# Replacements in a helical minibinder against a TipAS domain

A tryptophan on one of the target's helices is the landmark of this site, with leucines, other aromatic rings and several charged side chains around it. The target is a TipAS antibiotic-recognition domain-containing protein from Enterobacteriaceae, and the binder is an 89-residue minibinder that meets it with two helices. All structures and effects described here are computed, not measured.

Target sequence: MHAAEPQMVEQTGVTPAIIAYITEAFAESKLAIWARYLDEEEMAFTRQHYFDRLQEWPALVAKLHQACREGVAPDSASGQALARAWLELFQSYAGTRPQTLQKFRRAMEQEPHLMKGTG

Starting binder: SRERAREEIRKVRRALRKTVKYLSRLLEKQLKREEEERRRRRRRRRRRDEDEEDAEEAADLLRIALAELLSLMEDVEEALALRRALSAD

At the start, binder helix 1 runs past target Ile18, His65 and Pro74. Helix 2 crosses that tryptophan, target Trp86, and reaches target Phe90, Arg105 and Phe26. Each design makes replacements in the template, meaning the best binder so far, and is compared with it.

## Design 1: Glu74Ala

With Glu74Ala installed, the binder is predicted to bind better. The glutamate on helix 2 rests against target Met115 without a salt bridge, whereas alanine only grazes that residue and its neighbors. Removing an unpaired charge from beside a nonpolar side chain may be the benefit. This design becomes the template.

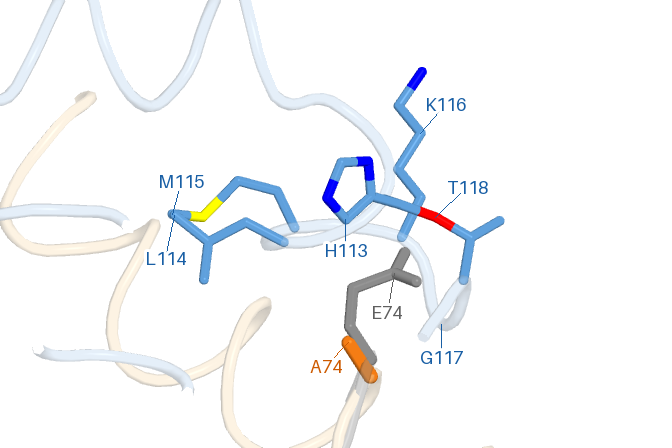
Glu74Ala near target His113, Met115, Lys116 and Gly117, with the old side chain gray, the new one orange and target residues blue. Throughout, dashed lines are the polar contacts of just the one model drawn; only those that persist from model to model count as bonds in the text.

## Design 2: Glu68Tyr

Compared with the template, the binder carrying Glu68Tyr shows a large loss of predicted affinity. Binder Glu68, on helix 2, lies among target Trp57, Trp86 and Tyr93, hydrogen bonding to Tyr93 and forming a salt bridge with target Lys30. Tyrosine keeps the tryptophan contacts but loses the polar ones. Although lined with rings, this pocket seems to call for a carboxylate, and the template keeps it.

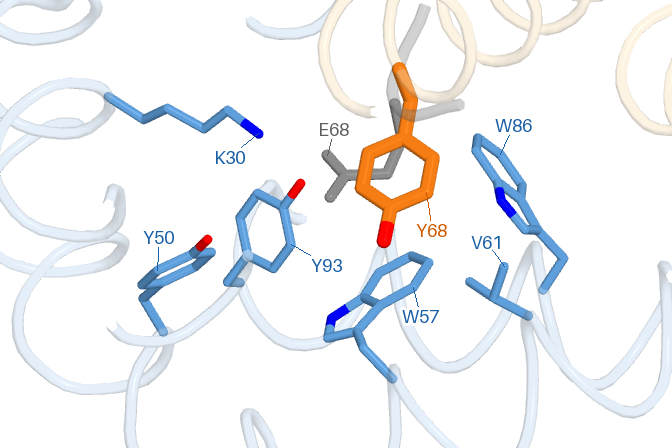
Glu68Tyr among target Lys30, Trp57, Trp86 and Tyr93.

## Design 3: Glu57Leu and Glu68Gly

Together, Glu57Leu and Glu68Gly strongly disfavor binding in the model. Binder Glu57 only brushes target Pro98, and leucine finds no lasting partner. Glycine at 68 gives up the polar bonds and nearly all the packing, and is also a poor helix former. It is the likelier cause, though the pair is not separated. Neither is kept.

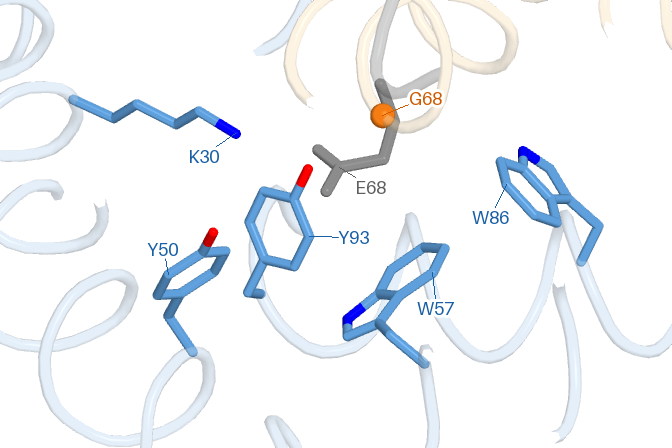
Glu68Gly with target Lys30, Trp57, Trp86 and Tyr93.

## Design 4: Ala65Glu, Ser71Pro and Arg83Thr

Against the template, Ala65Glu, Ser71Pro and Arg83Thr lower predicted affinity sharply. The binder shifts on the target, and position 65 on helix 2 loses its packing on target Phe90 and its backbone hydrogen bond to target Trp86. Proline trades the serine's hydrogen bond to target Lys30 for contact with target Met108, while Thr83 loses a faint touch on target Tyr21. A charge facing aromatic rings and a proline within a helix could each be disruptive. The template stands.

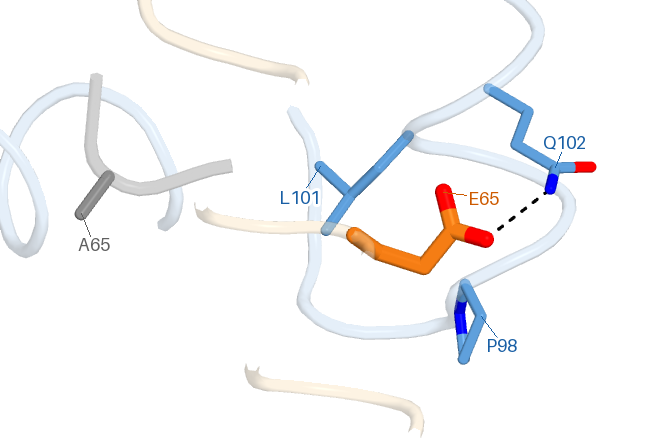
Ala65Glu near target Pro98, Leu101 and Gln102, with the old binder laid onto the new pose.

## Design 5: Glu57Asn, Asp60Arg and Leu72Ile

With Glu57Asn, Asp60Arg and Leu72Ile installed, the binder is expected to be far inferior. Position 57 stays marginal, but reversing the charge at 60 removes a salt bridge to target Arg105 and may repel that residue. Further along helix 2, the β-branched Ile72 touches target Trp57 in place of the leucine's partners, target Ile19 and Val61. Either change could matter, and all three are dropped.

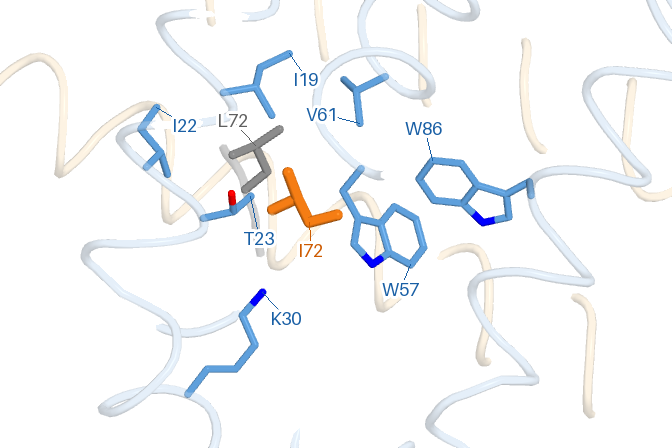
Leu72Ile with target Ile19, Ile22, Trp57 and Val61.

## Design 6: Leu16Gln, Ile64Met and Leu70Arg

The binder carrying Leu16Gln, Ile64Met and Leu70Arg shows a steep fall in computed affinity. On helix 2, Met64 keeps the isoleucine's contacts with target Phe90, Leu101 and Arg105 and adds Phe104 and Met108. However, Arg70 abandons target Met115 for the vicinity of the like-charged target Lys116, and Gln16 on helix 1 loses a light touch on target Val61. Extra packing at one position does not rescue the set, which is discarded.

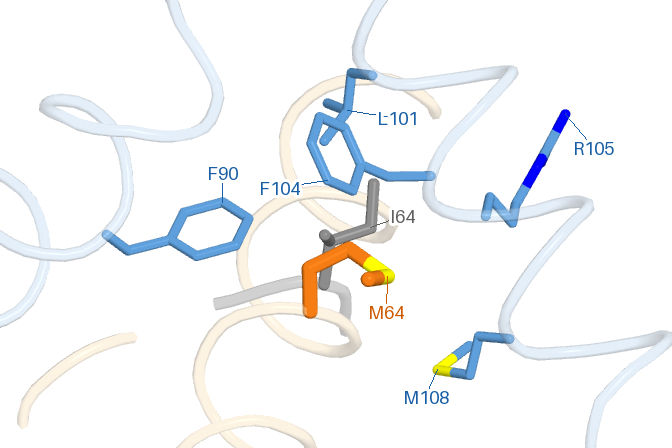
Ile64Met among target Phe90, Leu101, Phe104, Arg105 and Met108.

## Design 7: Thr19Phe and Ala65Val

Thr19Phe with Ala65Val is predicted to disfavor binding heavily. In the template, binder Thr19 on helix 1 sits against target Leu64 and hydrogen bonds to target His65, while binder Ala65 lies close to target Trp86 and Phe90. The new binder cannot be placed reliably, so its contacts are unknown. Enlarging two closely fitted residues may keep the helices from seating. The template is unchanged.

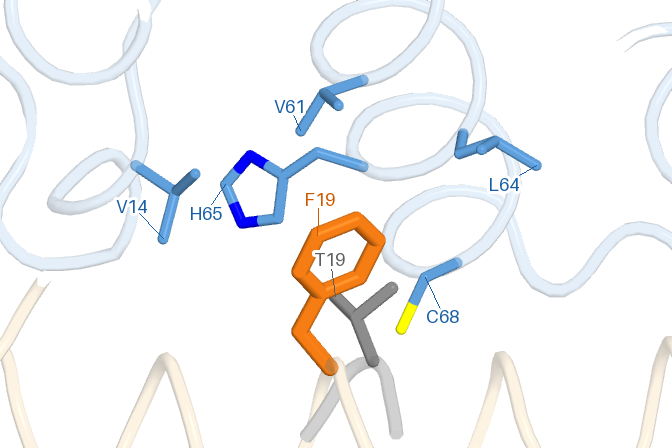
Thr19Phe with target Val61, Leu64, His65 and Cys68.

## Design 8: Leu27Val, Ile64Met and Ala65Tyr

Relative to the template, Leu27Val, Ile64Met and Ala65Tyr greatly lower modelled affinity. The shorter Val27 on helix 1 no longer reaches target Trp86 and Leu87, while Met64 keeps the isoleucine's partners. Tyr65 meets target Leu87 but loses target Phe90 and the backbone bond to Trp86. This again suggests little room at 65, although Val27 may share the cost. None is carried forward.

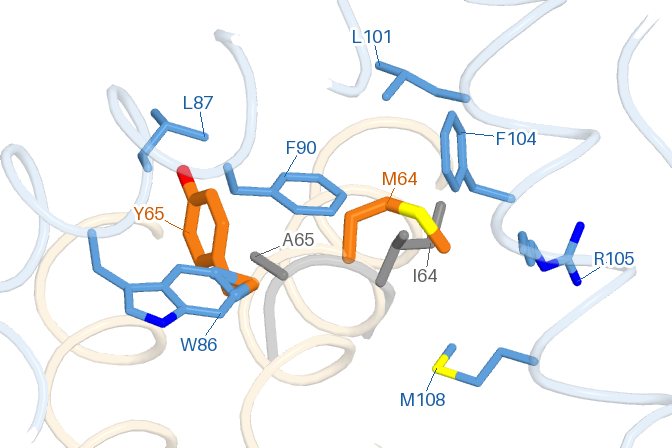
Ile64Met and Ala65Tyr with target Trp86, Leu87, Phe90, Leu101 and Arg105.

## Design 9: Ile64Leu and Ala81Arg

With Ile64Leu and Ala81Arg installed, the model predicts a superior binder. Leucine keeps target Phe90, Leu101 and Arg105 and also reaches Phe104, so it may fit this largely nonpolar patch better, and it generally suits a helix better than isoleucine. Position 81 has no stable target contact before or after, but binder Arg83 nearby gains a hydrogen bond to target Tyr21. The credit cannot be divided, and both replacements enter the template.

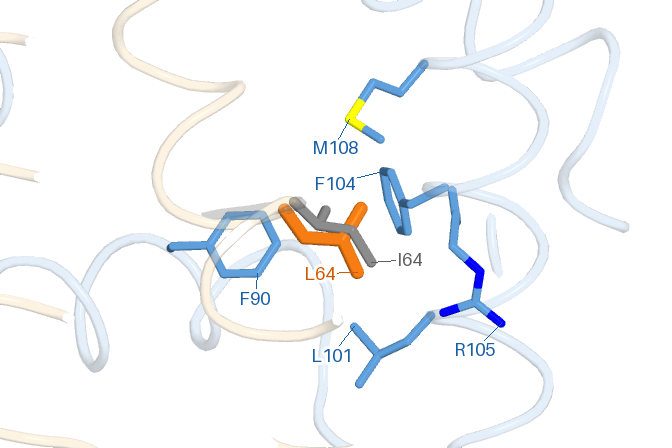
Ile64Leu against target Phe90, Leu101, Phe104 and Arg105.

## Design 10: Tyr22Phe and Leu64Ala

The binder carrying Tyr22Phe and Leu64Ala shows essentially no change in predicted affinity. On helix 1, Phe22 loses the hydroxyl's bond to the backbone of target Val72, but its ring stays on target Ala67, Cys68 and Val72 and adds target Leu64. Binder Ala64 retains target Phe90 and Phe104, and binder Leu61 takes over target Leu101. Neighbors may thus compensate for the smaller side chain. The template keeps Tyr22 and Leu64.

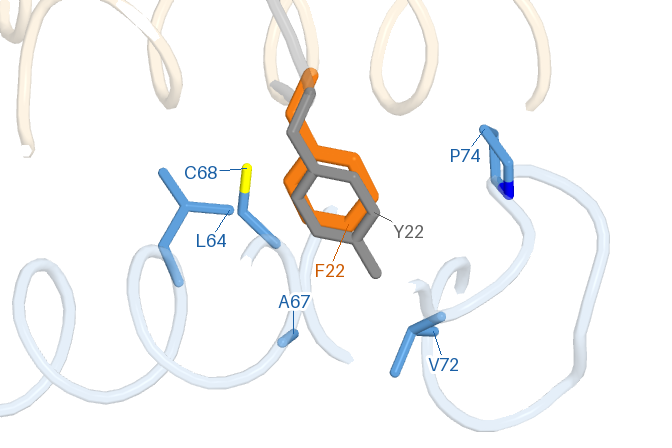
Tyr22Phe beside target Leu64, Ala67, Cys68 and Val72.

## Design 11: Val76Tyr

Val76Tyr on helix 2 disfavors binding in the model. Valine rests on target Ile22, and tyrosine extends to target Ile18 as well. Meanwhile, binder Glu8 and Val12 lose Ile18, and binder Ala15 loses target His65. The ring appears to compete with helix 1 for the same surface, so valine stays.

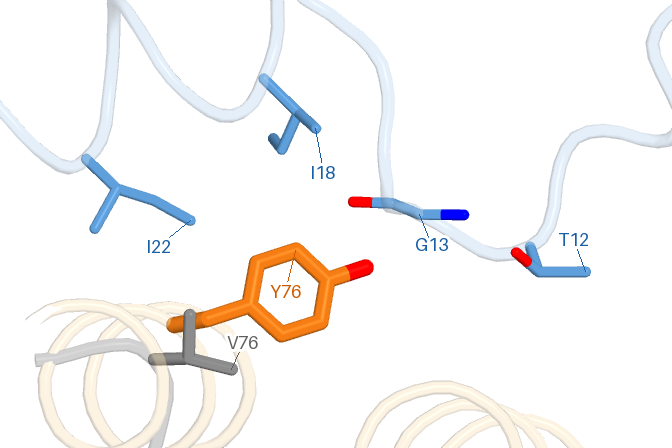
Val76Tyr near target Ile18 and Ile22.

## Design 12: Leu23Ile and Ala67Ser

With the template as baseline, Leu23Ile and Ala67Ser lower expected affinity by a wide margin. Both keep their partners: target Leu64 and Trp86 for position 23 on helix 1, and target Met108 for position 67 on helix 2. Elsewhere, binder Glu68 slips off Trp86 and binder Leu72 off target Val61. These contacts do not readily explain so large a drop. The pair is not retained.

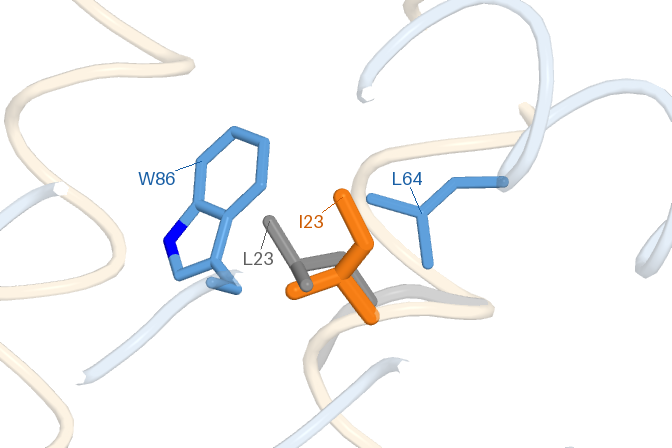
Leu23Ile against target Leu64 and Trp86.

## Design 13: Glu68Ile

With Glu68Ile installed, the binder is predicted to be much weaker. Isoleucine lies against target Trp57, Phe90 and Met108, but loses target Trp86 and the hydrogen bond to target Tyr93. Tyrosine, glycine and isoleucine at 68 all forfeit that bond, which suggests that nonpolar packing cannot substitute for the glutamate's polar fit. Glu68 remains.

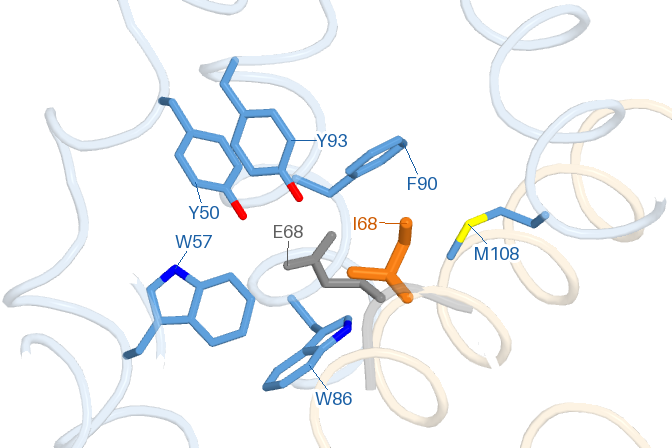
Glu68Ile among target Trp57, Trp86, Phe90, Tyr93 and Met108.

## Design 14: Gln30Tyr, Arg63Phe and Leu82Arg

Compared with the template, the binder carrying Gln30Tyr, Arg63Phe and Leu82Arg gains predicted affinity. On helix 1, Tyr30 keeps target Gln80, Ala83 and Arg84 and adds Leu87, though a backbone hydrogen bond to Gln80 goes. On helix 2, Phe63 lies against target Arg105, Met108 and Glu109, where arginine only skims Met108, and it removes a positive charge from near Arg105. Arg82 settles onto target Phe26, a ring that can suit both its aliphatic stem and its cation. Any of these could contribute, and all three join the template.

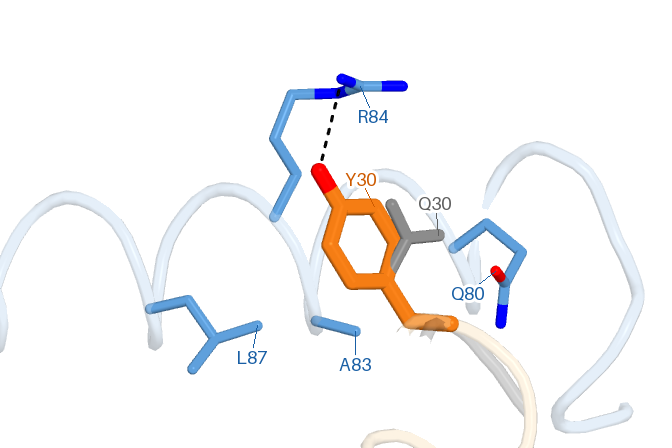
Gln30Tyr with target Gln80, Ala83, Arg84 and Leu87.

## Design 15: Ala59Gln, Leu61Ser and Phe63Trp

Ala59Gln, Leu61Ser and Phe63Trp together strongly disfavor modelled binding. Position 59 has little contact either way. Ser61 hydrogen bonds to target Gln91 but gives up the leucine's packing on target Leu87 and Phe90, and Trp63 holds only target Met108. Binder Leu27 and Leu31 also lose Leu87, so the nonpolar cluster shared by the two helices seems to loosen. The template stays as it is.

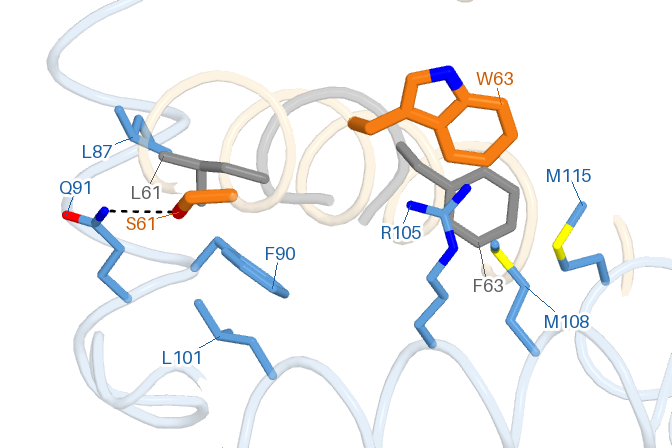
Phe63Trp and Leu61Ser with target Leu87, Phe90, Gln91, Arg105 and Met108.

## Design 16: Arg83Gln

Arg83Gln keeps predicted affinity near the template's level. In this template, the arginine near the end of helix 2 makes only glancing contact with target Tyr21, and glutamine has no consistent partner. The position seems peripheral, and Arg83 is left in place.

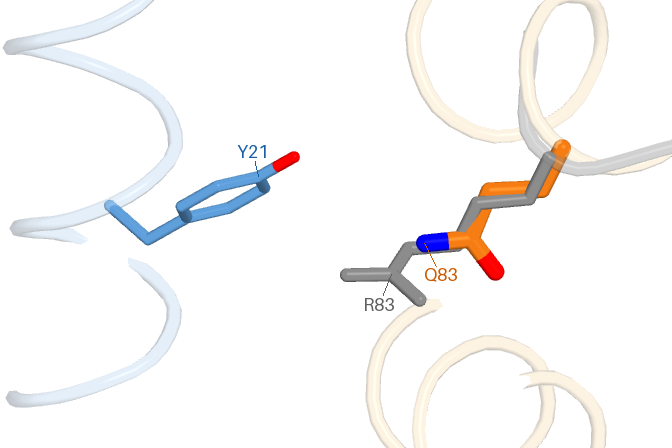
Arg83Gln near target Tyr21.

## Design 17: Ile9Lys, Leu72Glu and Glu78Tyr

With Ile9Lys, Leu72Glu and Glu78Tyr installed, the binder is expected to be far poorer. Lys9 on helix 1 loses a slight contact with target Ile18, while Tyr78 on helix 2 keeps target Phe26 and adds Ile22. Glu72 leaves target Ile19 and Ile22 and sets a charge against target Trp57 and Val61, without a salt bridge. That mismatch is a plausible cause, but it is not isolated. The set is not adopted.

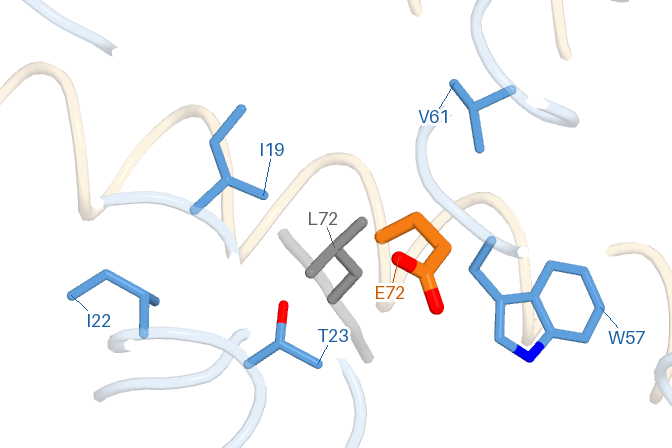
Leu72Glu with target Ile19, Ile22, Trp57 and Val61.

## The final binder

Design 14 is the best overall, with a confidently modelled interface and much better predicted binding than the start. It carries Gln30Tyr, Arg63Phe, Ile64Leu, Glu74Ala, Ala81Arg and Leu82Arg.

Final sequence: SRERAREEIRKVRRALRKTVKYLSRLLEKYLKREEEERRRRRRRRRRRDEDEEDAEEAADLLFLALAELLSLMADVEEALRRRRALSAD

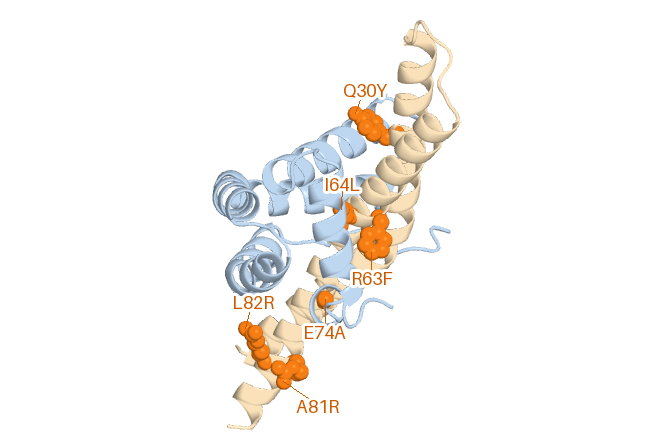
The whole final complex, with the target pale blue, the binder pale orange and side chains that differ from the start as orange spheres.

## What this target wants

The predictions favor a glutamate at binder position 68, lying between target Trp57 and Trp86 and hydrogen bonding to target Tyr93. Around it, they favor leucines at binder positions 23, 27, 61 and 72, covering target Leu64, Trp86, Leu87, Phe90 and the Ile19, Ile22 and Val61 patch. Small residues suit binder positions 19, 65 and 67, and an acid at 60 pairs with target Arg105. Most of these preferences, apart from Glu68, rest on grouped replacements and are less certain.

Toward the edges, the models favor alanine at binder position 74 and, as a set, Tyr30, Phe63 and Arg82. Leucine arrives at binder position 64 with a predicted gain, but alanine there is tolerated alongside Phe22, and position 83 accepts glutamine.

The predictions argue against replacing binder Glu68, enlarging Ala65, putting charge into the nonpolar patch at 72, and placing a ring at 76, where it appears to crowd helix 1.